User: What is the target?

Reply: It is a PASTA domain-containing protein from Mycolicibacterium, possibly just one domain of it. The binder is a nanobody. Nothing here is measured: every structure and every effect on binding is a model's prediction.

User: These are the sequences, each numbered sequentially from its first residue.

Target: MLFAMPDITGMFWAEAEQVLGAAGWSGSVVKEPDVAAGEYSANQIAFQSPAPGQPVEATTKITVRFAQ

Starting nanobody: QVQLQESGGGLVQAGGSLRLSCAASGHGFSSYSMGWFRQAPGKEREFVGAIIGNGRFTSYADSVKDRFTISRDNAKNTVYLEMNNLKPEDTAVYYCAADRLPDIIMLDPEAYDYWGQGTQVTVSS

Folding the sequences together gives this model.
């Protein structure tokens, strides 16, 4: 099944993983280098790929960058 | 369990606007993601858009993006589809649907647990 990629920015990974898992996601996660916090707190997700709203499936690879 | 009733369908000229409502009866409306689907004659039901339970995230099919807006009023147990700049290709039966995953928008109609009976929207040239 396909689901729309949620907006996981501002979440900690544990919360994001729960949301994605509830939709049936079991793919891999790739962590890219951290970014300046900006509006986020340290260790919150500051960047995601795929972007919110993009169709994703159970095996879609998800890329995140955390706030410093 | 939830029961869904669409209203607001009708005949409208191209370029016009129409607002559909979907009233939910039952318990726990805010625990459902709400979707709009449509089906034209001879075609499969297609995703139009949806809104998560707390109303903070929406997603739309590309064909309706920037013309259609989904909102919900959890105090009134109602979800809305505001359709602007309507085109003849928007002609279809529009269905409201509810999914028990409140934080995710599923794109496949098979993921939705509860369905309304549909309301006809006809856009004339």
């Amino acid at each position: 099944m396909l689901f729309a990629m949620p907006d996981i920015t501002g979440m900690f990974w544990a919360e994001a993983e729960q949301v994605l898992g509830a939709a049936g996601w079991s793919g891999s996660v790739v962590k890219e280098p951290d970014v300046a916090a900006g509006e986020y707190s340290a260790n919150q997700i500051a960047f995601q790929s795929p972007a919110p709203g993009q169709p994703v499936e159970a095996t879609t690879k998800i890329t995140v960058r955390f706030a410093q | 369990q939830v029961q869904l009733q669409e209203s607001g369908g009708g005949l409208v000229q191209a370029g016009g606007s129409l607002r559909l409502s979907c009233a939910a009866s039952g318990h726990g409306f805010s625990s459902y993601s709400m979707g709009w689907f449509r089906q034209a004659p001879g075609k499969e039901r297609e995703f139009v858009g949806a809104i998560i339970g707390n109303g903070r995230f929406t997603s739309y099919a590309d064909s309706v993006k920037d013309r259609f807006t989904i909102s919900r009023d959890n105090a009134k147990n109602t979800v809305y589809l505001e359709m602007n700049n309507l085109k003849p290709e928007d002609t279809a039966v529009y269905y409201c649907a509810a999914d028990r995953l409140p934080d995710i928008i599923m794109l496949d109609p098979e993921a939705y647990d509860y369905w309304g009976q549909g309301t006809q929207v006809t856009v004339s040239s």

Where does the nanobody sit?

Reply: Its CDR3 loop lies along the target's N-terminal stretch, with Ile105 and Leu107 making backbone hydrogen bonds to target Ala4 and Leu2. Nanobody Leu101 and Ile104 reach a target helix bearing Val19, Ala22 and Ala23, while Phe57 in CDR2 rests on target Pro6 and Pro52.

User: Gain, loss or no change from Met106→Trp in the nanobody?

Reply: A predicted gain, so this mutant becomes the working design. Methionine at this CDR3 position touches target Met1 and Phe3. Tryptophan keeps both and adds Leu2 and Ala23, so its broad ring probably covers more of this nonpolar patch.

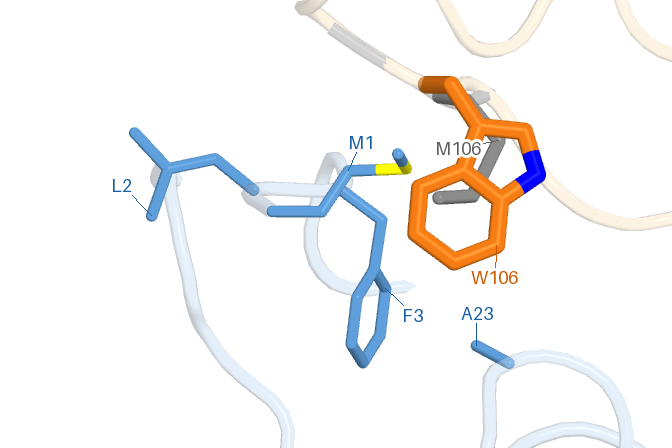
Met106→Trp beside target Met1, Leu2, Phe3 and Ala23, with the old side chain gray, the new one orange and target residues blue. Here and below, any dashes link polar atoms that lie close in one sampled model; the discussion ignores those that don't recur across predictions.

User: With Met34→Ile, does the binder become less sticky toward the target?

Reply: No, it is predicted to be about equally sticky, and Met34 stays. Neither side chain at this CDR1 position makes lasting contact with the target.

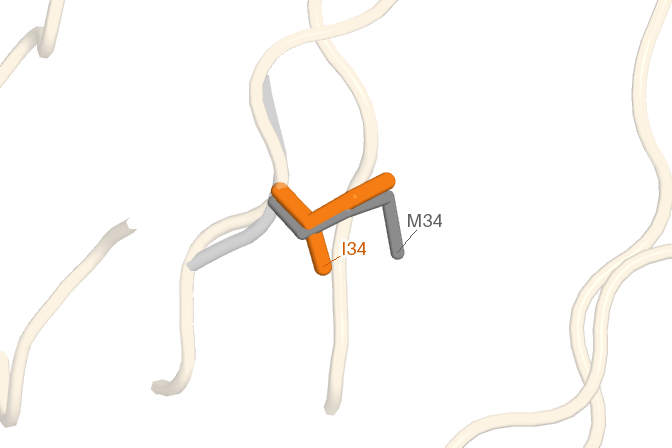
Met34→Ile, with no target residue near enough to draw.

User: Should Phe57→Ile + Leu107→Ile go into affinity maturation?

Reply: No, it is predicted to undermine binding severely, leaving no reliable pose. In the working design, Phe57 touches target Asp7 and Pro52, and Leu107 lies against Leu2, Phe3 and Pro55. Isoleucine is also nonpolar but branches nearer the backbone, so shape may matter at either position.

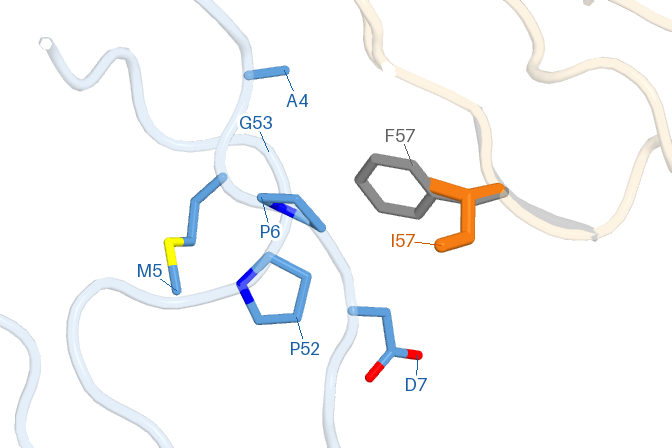
Phe57→Ile overlaid on the earlier pose, near target Pro6, Asp7 and Pro52.

User: What happens to affinity with Ile104→Glu + Ile105→Gln + Asp108→Ser?

Reply: Predicted affinity falls sharply, and the model cannot place the mutant reliably. Ile104 normally nestles among target Phe3, Val19, Ala22 and Ala23, Ile105 covers Ala4, and Asp108 hydrogen-bonds to the Leu2 backbone. A charge in that greasy patch is plausibly costly, though the three mutations are not separated.

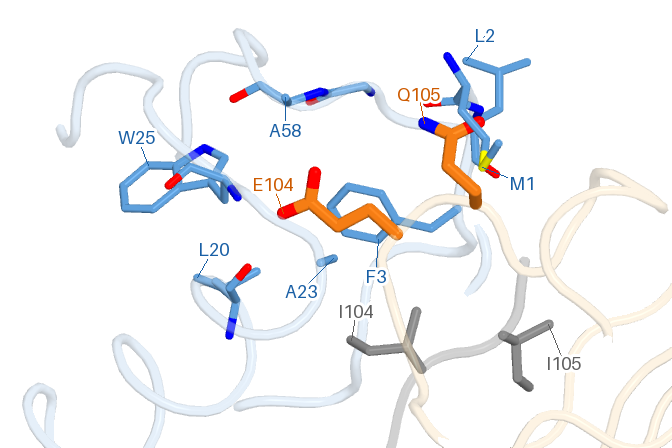
Ile104→Glu + Ile105→Gln overlaid on the earlier pose, near target Leu2, Phe3 and Ala23.

User: Is Asp99→Ser + Ala111→Gly an upgrade or a downgrade?

Reply: A predicted upgrade, and both mutations carry forward. Position 99 has no stable target contact either way, and Gly111 only grazes target Met1, which alanine rested against. Nanobody Leu101 picks up target Ala22, while Trp106 loses Leu2. CDR3 may settle differently, but the contacts offer no clear explanation.

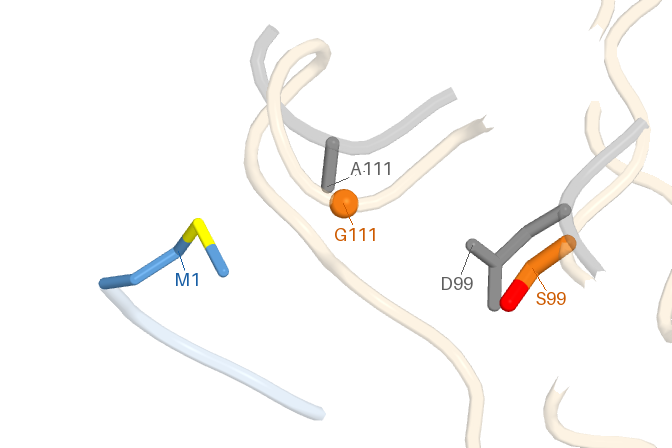
Asp99→Ser + Ala111→Gly, with target Met1.

User: What is the net effect of Leu101→Phe + Ile105→Val + Gly111→Ile?

Reply: A large predicted loss, with no dependable pose. Leu101 sits on target Ala22, Ile105 on Ala4, and Gly111 at the edge of Met1. Added bulk at 101 or 111 might crowd the loop, or valine might cover Ala4 less well.

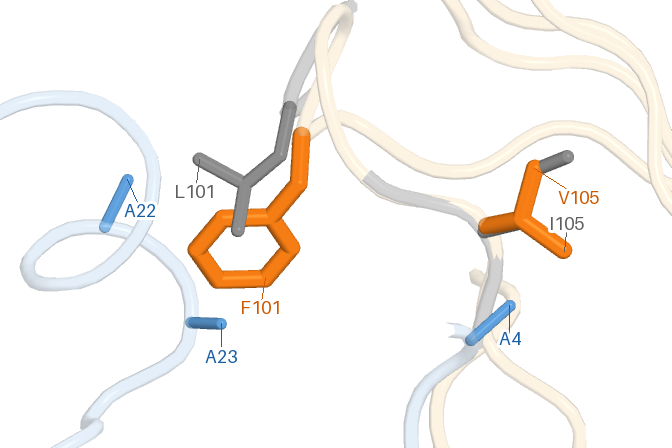
Leu101→Phe + Ile105→Val near target Ala4, Ala22 and Ala23.

User: Gain, loss or no change from Trp106→Met + Asp108→Glu?

Reply: A predicted gain, making this the working design. Methionine keeps target Phe3 but gives up Met1 and Ala23. Glu108 retains the hydrogen bond to the Leu2 backbone and leans on Leu2 instead of Met1, while nanobody Ile104 gains target Pro6. Since tryptophan beat methionine earlier, glutamate may be helping, but this pair cannot establish that.

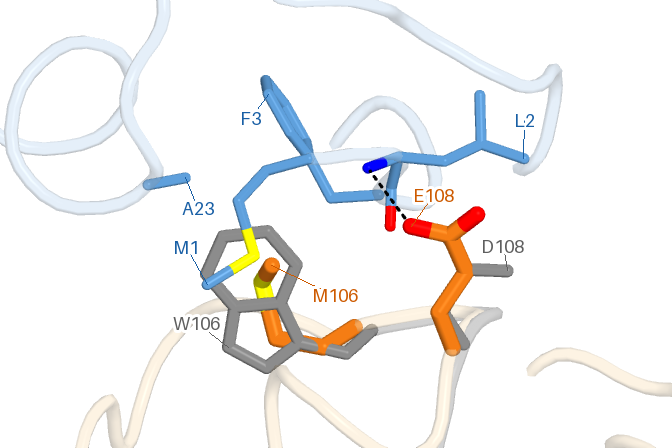
Trp106→Met + Asp108→Glu near target Met1, Leu2, Phe3 and Ala23.

User: Does Arg56→Lys + Met106→Trp + Pro109→Glu make the binder less sticky?

Reply: No, it is predicted to be stickier, and all three are kept. Trp106 again spans target Met1, Phe3 and Ala23. Nanobody Glu108 adds Met1, while Ile104 lets go of Pro6. Positions 56 and 109 make no sustained target contact before or after. Tryptophan is the likeliest contributor given its earlier solo gain, though the others may matter indirectly.

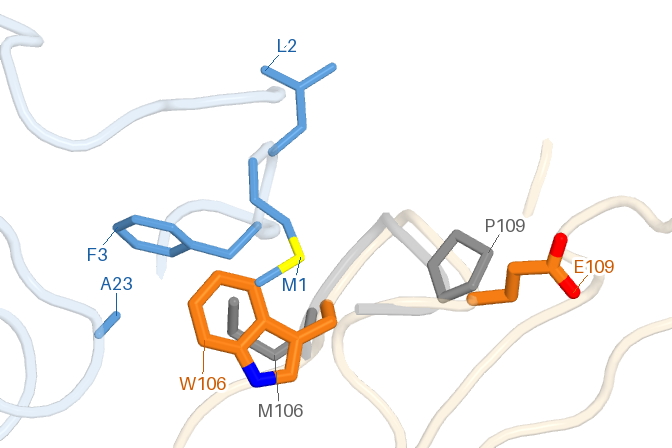
Met106→Trp + Pro109→Glu near target Met1, Leu2, Phe3 and Ala23.

User: Should Ile105→Glu + Trp106→Ser + Gly111→Arg go into affinity maturation?

Reply: No, predicted binding suffers badly, and no convincing pose emerges. The mutant removes the ring covering target Met1, Phe3 and Ala23, and introduces charges where Ile105 meets Ala4 and Gly111 skims Met1. That probably suits this nonpolar surface poorly.

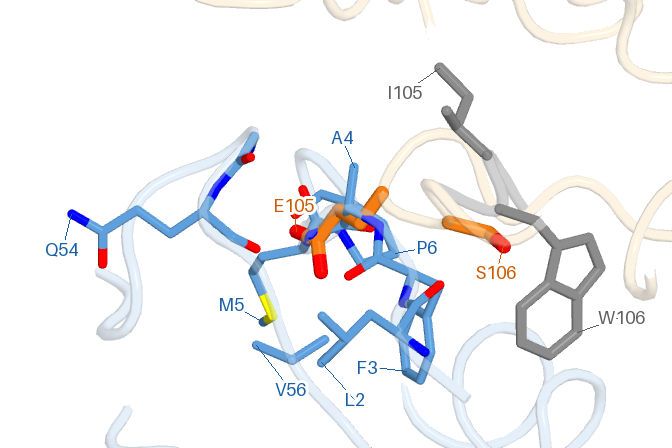
Ile105→Glu + Trp106→Ser overlaid on the earlier pose, near target Leu2, Phe3 and Ala4.

User: What happens to affinity with Phe57→Arg + Leu107→Asp?

Reply: Predicted affinity drops steeply, and the pose becomes uncertain. Phe57 currently rests on target Pro52, and Leu107 against Leu2, Phe3, Ala4 and Pro55. Both replacements would likely have to shed water without finding an opposite charge among those partners.

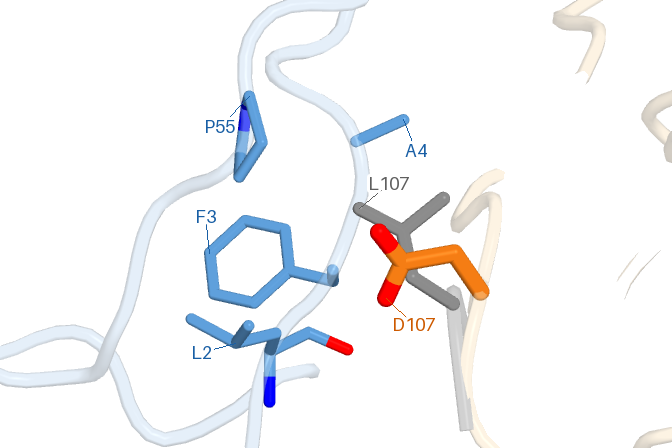
Leu107→Asp overlaid on the earlier pose, near target Leu2, Phe3, Ala4 and Pro55.

User: Is Asp103→Met + Ile105→Pro an upgrade or a downgrade?

Reply: A major predicted downgrade. Met103 keeps aspartate's contact with target Val19 and adds Met11, and nanobody Phe57 gains target Gly53. Pro105 retains both the packing and a backbone hydrogen bond with Ala4. These contacts do not explain the loss, though proline's rigid ring and missing amide hydrogen might disturb the loop.

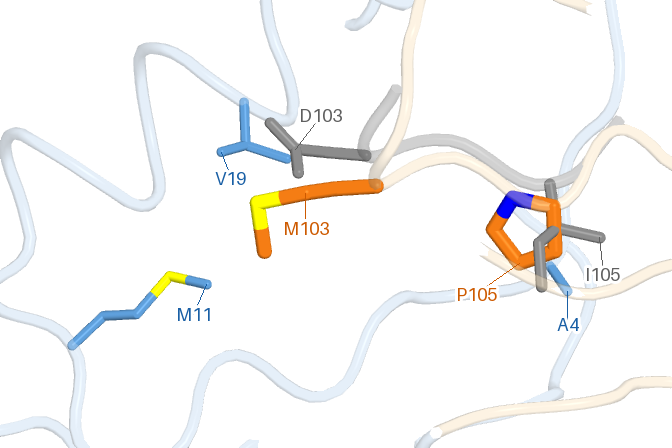
Asp103→Met + Ile105→Pro near target Ala4, Met11 and Val19.

User: What is the net effect of Phe57→Leu + Glu108→Val?

Reply: A heavy predicted loss. Leu57 still touches target Pro52, but Val108 keeps only Met1, losing both the packing on Leu2 and the hydrogen bond to its backbone. Nanobody Glu110 gains target Met1, while Asp103 loses Val19 and Leu107 loses Ala4. The missing hydrogen bond is a plausible cause, as is the missing ring at 57.

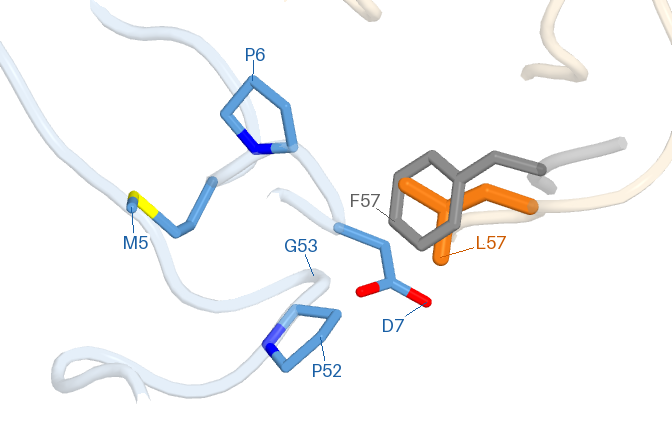
Phe57→Leu near target Pro6, Asp7 and Pro52.

User: Gain, loss or no change from Phe57→Met + Leu107→Tyr?

Reply: A large predicted loss. Met57 holds target Pro52, and Tyr107 keeps all of leucine's contacts while adding a hydrogen bond to the Gly53 backbone. However, nanobody Asp103 and Ile104 both lose target Val19, and Glu108 stops packing against Leu2. The bulkier tyrosine may shift the loop, though the mutation at 57 could also be responsible.

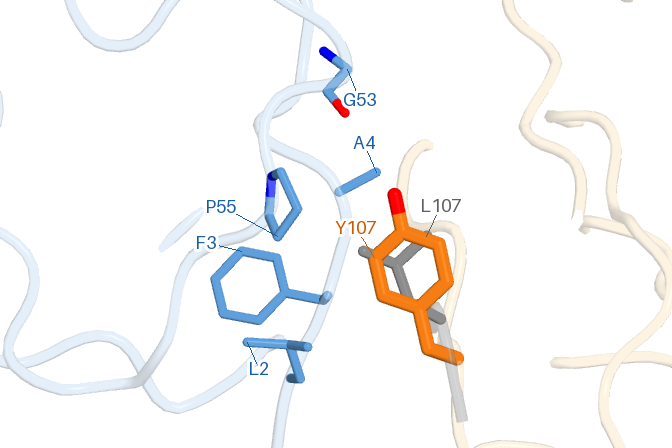
Leu107→Tyr near target Leu2, Phe3, Ala4, Gly53 and Pro55.

User: Does Trp106→Tyr + Glu110→Val make the binder less sticky?

Reply: Yes, it is predicted to be less sticky. Tyr106 keeps tryptophan's three partners and hydrogen-bonds to the target Ala23 backbone, while Val110 settles on Met1, which glutamate only brushed. Nanobody Leu101 gains target Ala23 and Ile104 gains Pro6, but Asp103 loses Val19 and Glu108 loses Met1. These mixed changes leave the cause unclear.

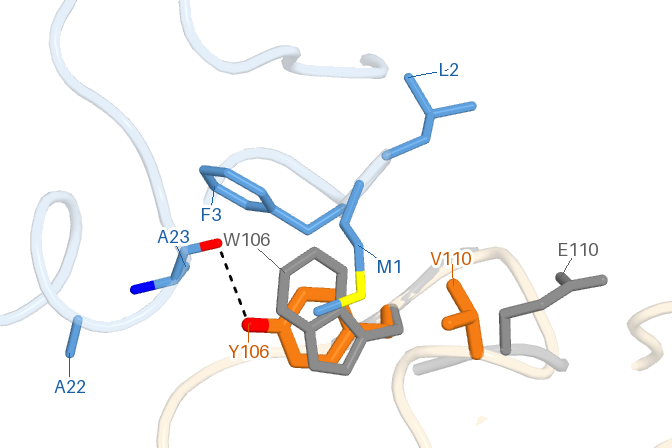
Trp106→Tyr + Glu110→Val near target Met1, Phe3 and Ala23.

User: Should Glu108→Asp go into affinity maturation?

Reply: It is optional, since predicted binding is about the same, and Glu108 stays. Aspartate stops packing against target Leu2 but keeps Met1 and the hydrogen bond to the Leu2 backbone. Glutamate's extra length therefore seems to add little here, which cautions against crediting it for the earlier gain.

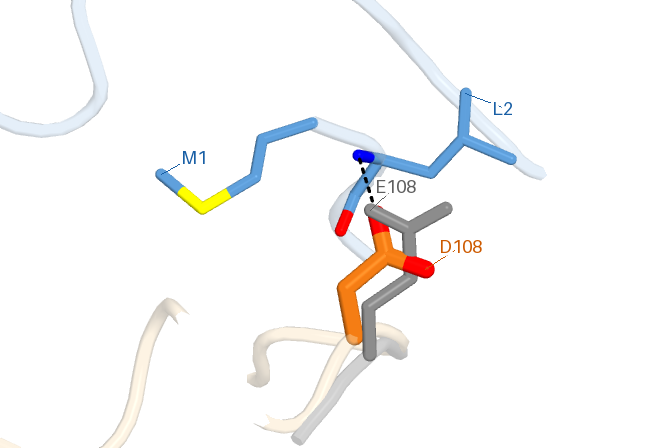
Glu108→Asp beside target Met1 and Leu2.

User: What happens to affinity with Ser59→Pro + Asp103→Arg + Leu107→Ala?

Reply: Predicted affinity plunges, with no trustworthy pose. Ser59 in CDR2 only skirts target Ala4 and Gly53, and Asp103 touches Val19. Alanine at 107 probably leaves a gap against Leu2, Phe3, Ala4 and Pro55, but the proline or the charge reversal could hurt too.

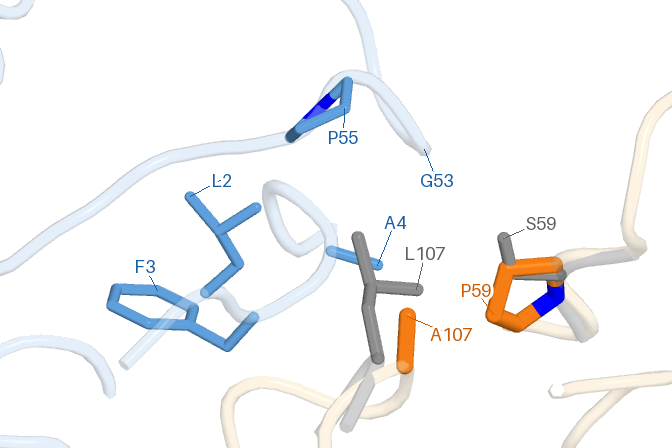
Ser59→Pro + Leu107→Ala overlaid on the earlier pose, near target Leu2, Ala4, Gly53 and Pro55.

User: Is Leu101→Phe + Ile105→Gly an upgrade or a downgrade?

Reply: A severe predicted downgrade, without a settled pose. Glycine removes the side chain covering target Ala4 and may loosen the backbone bonded to it. Phenylalanine may fit poorly against Ala22, but both mutants carrying it also alter 105, so its own effect is unknown.

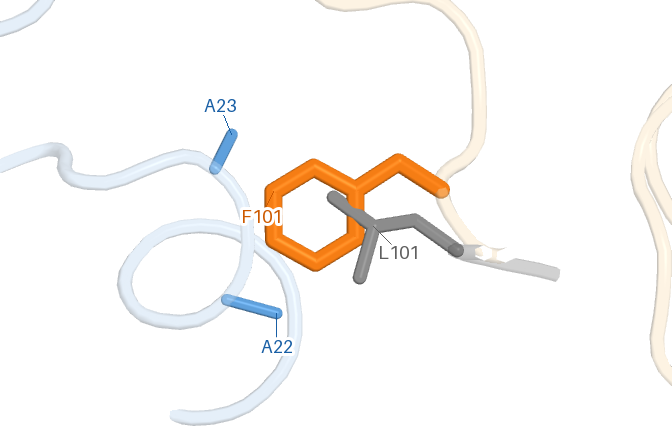
Leu101→Phe overlaid on the earlier pose, near target Ala22 and Ala23.

User: What is the net effect of Trp106→Ile + Glu108→Phe?

Reply: A large predicted loss, and the mutant cannot be placed with confidence. Isoleucine offers less surface to target Met1, Phe3 and Ala23, and phenylalanine's side chain cannot hydrogen-bond to the Leu2 backbone. Either could contribute.

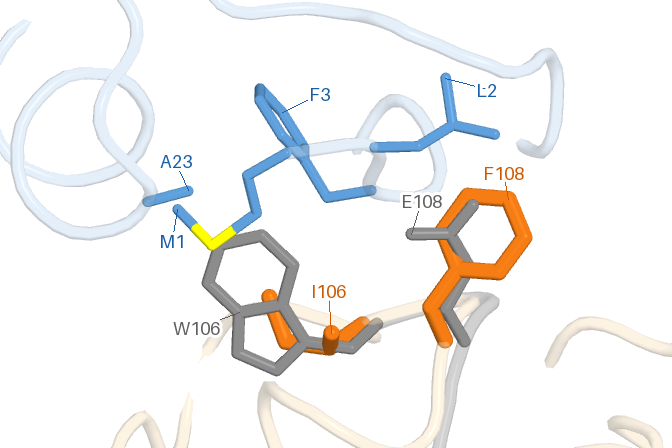
Trp106→Ile + Glu108→Phe near target Met1, Leu2, Phe3 and Ala23.

User: Which design comes out best overall?

Reply: The one carrying Arg56→Lys + Asp99→Ser + Met106→Trp + Asp108→Glu + Pro109→Glu + Ala111→Gly. It is predicted to bind far better than the start, with a confidently modelled interface.

Its sequence: QVQLQESGGGLVQAGGSLRLSCAASGHGFSSYSMGWFRQAPGKEREFVGAIIGNGKFTSYADSVKDRFTISRDNAKNTVYLEMNNLKPEDTAVYYCAASRLPDIIWLEEEGYDYWGQGTQVTVSS

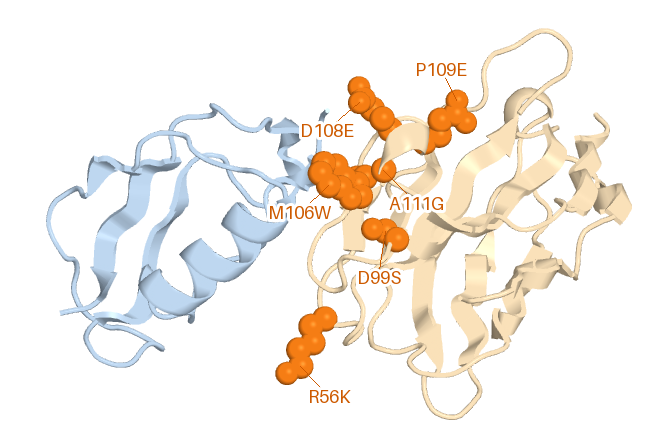
The final complex, with the target pale blue, the binder pale orange and side chains that differ from the start as orange spheres.

User: What does this target want from a binder?

Reply: The predictions favor a largely nonpolar CDR3 whose backbone at 105 and 107 hydrogen-bonds to target Ala4 and Leu2. Ile104 fits among target Phe3, Val19 and Ala23, Ile105 covers Ala4, and Leu107 reaches from Leu2 to Pro55. Tryptophan at 106, spanning target Met1, Phe3 and Ala23, is the only improvement shown by a single mutation. At 108, either glutamate or aspartate supplies the hydrogen bond to the Leu2 backbone. Around this core, nanobody Phe57, Leu101 and Asp103 meet target Pro52, Ala22 and Val19, respectively.

The predictions disfavor charged or tiny side chains at 104 through 107, proline at 105, nonpolar residues at 108 and replacing Phe57, although all of that evidence comes from combined mutations. They also show that an added contact or hydrogen bond does not guarantee a better design.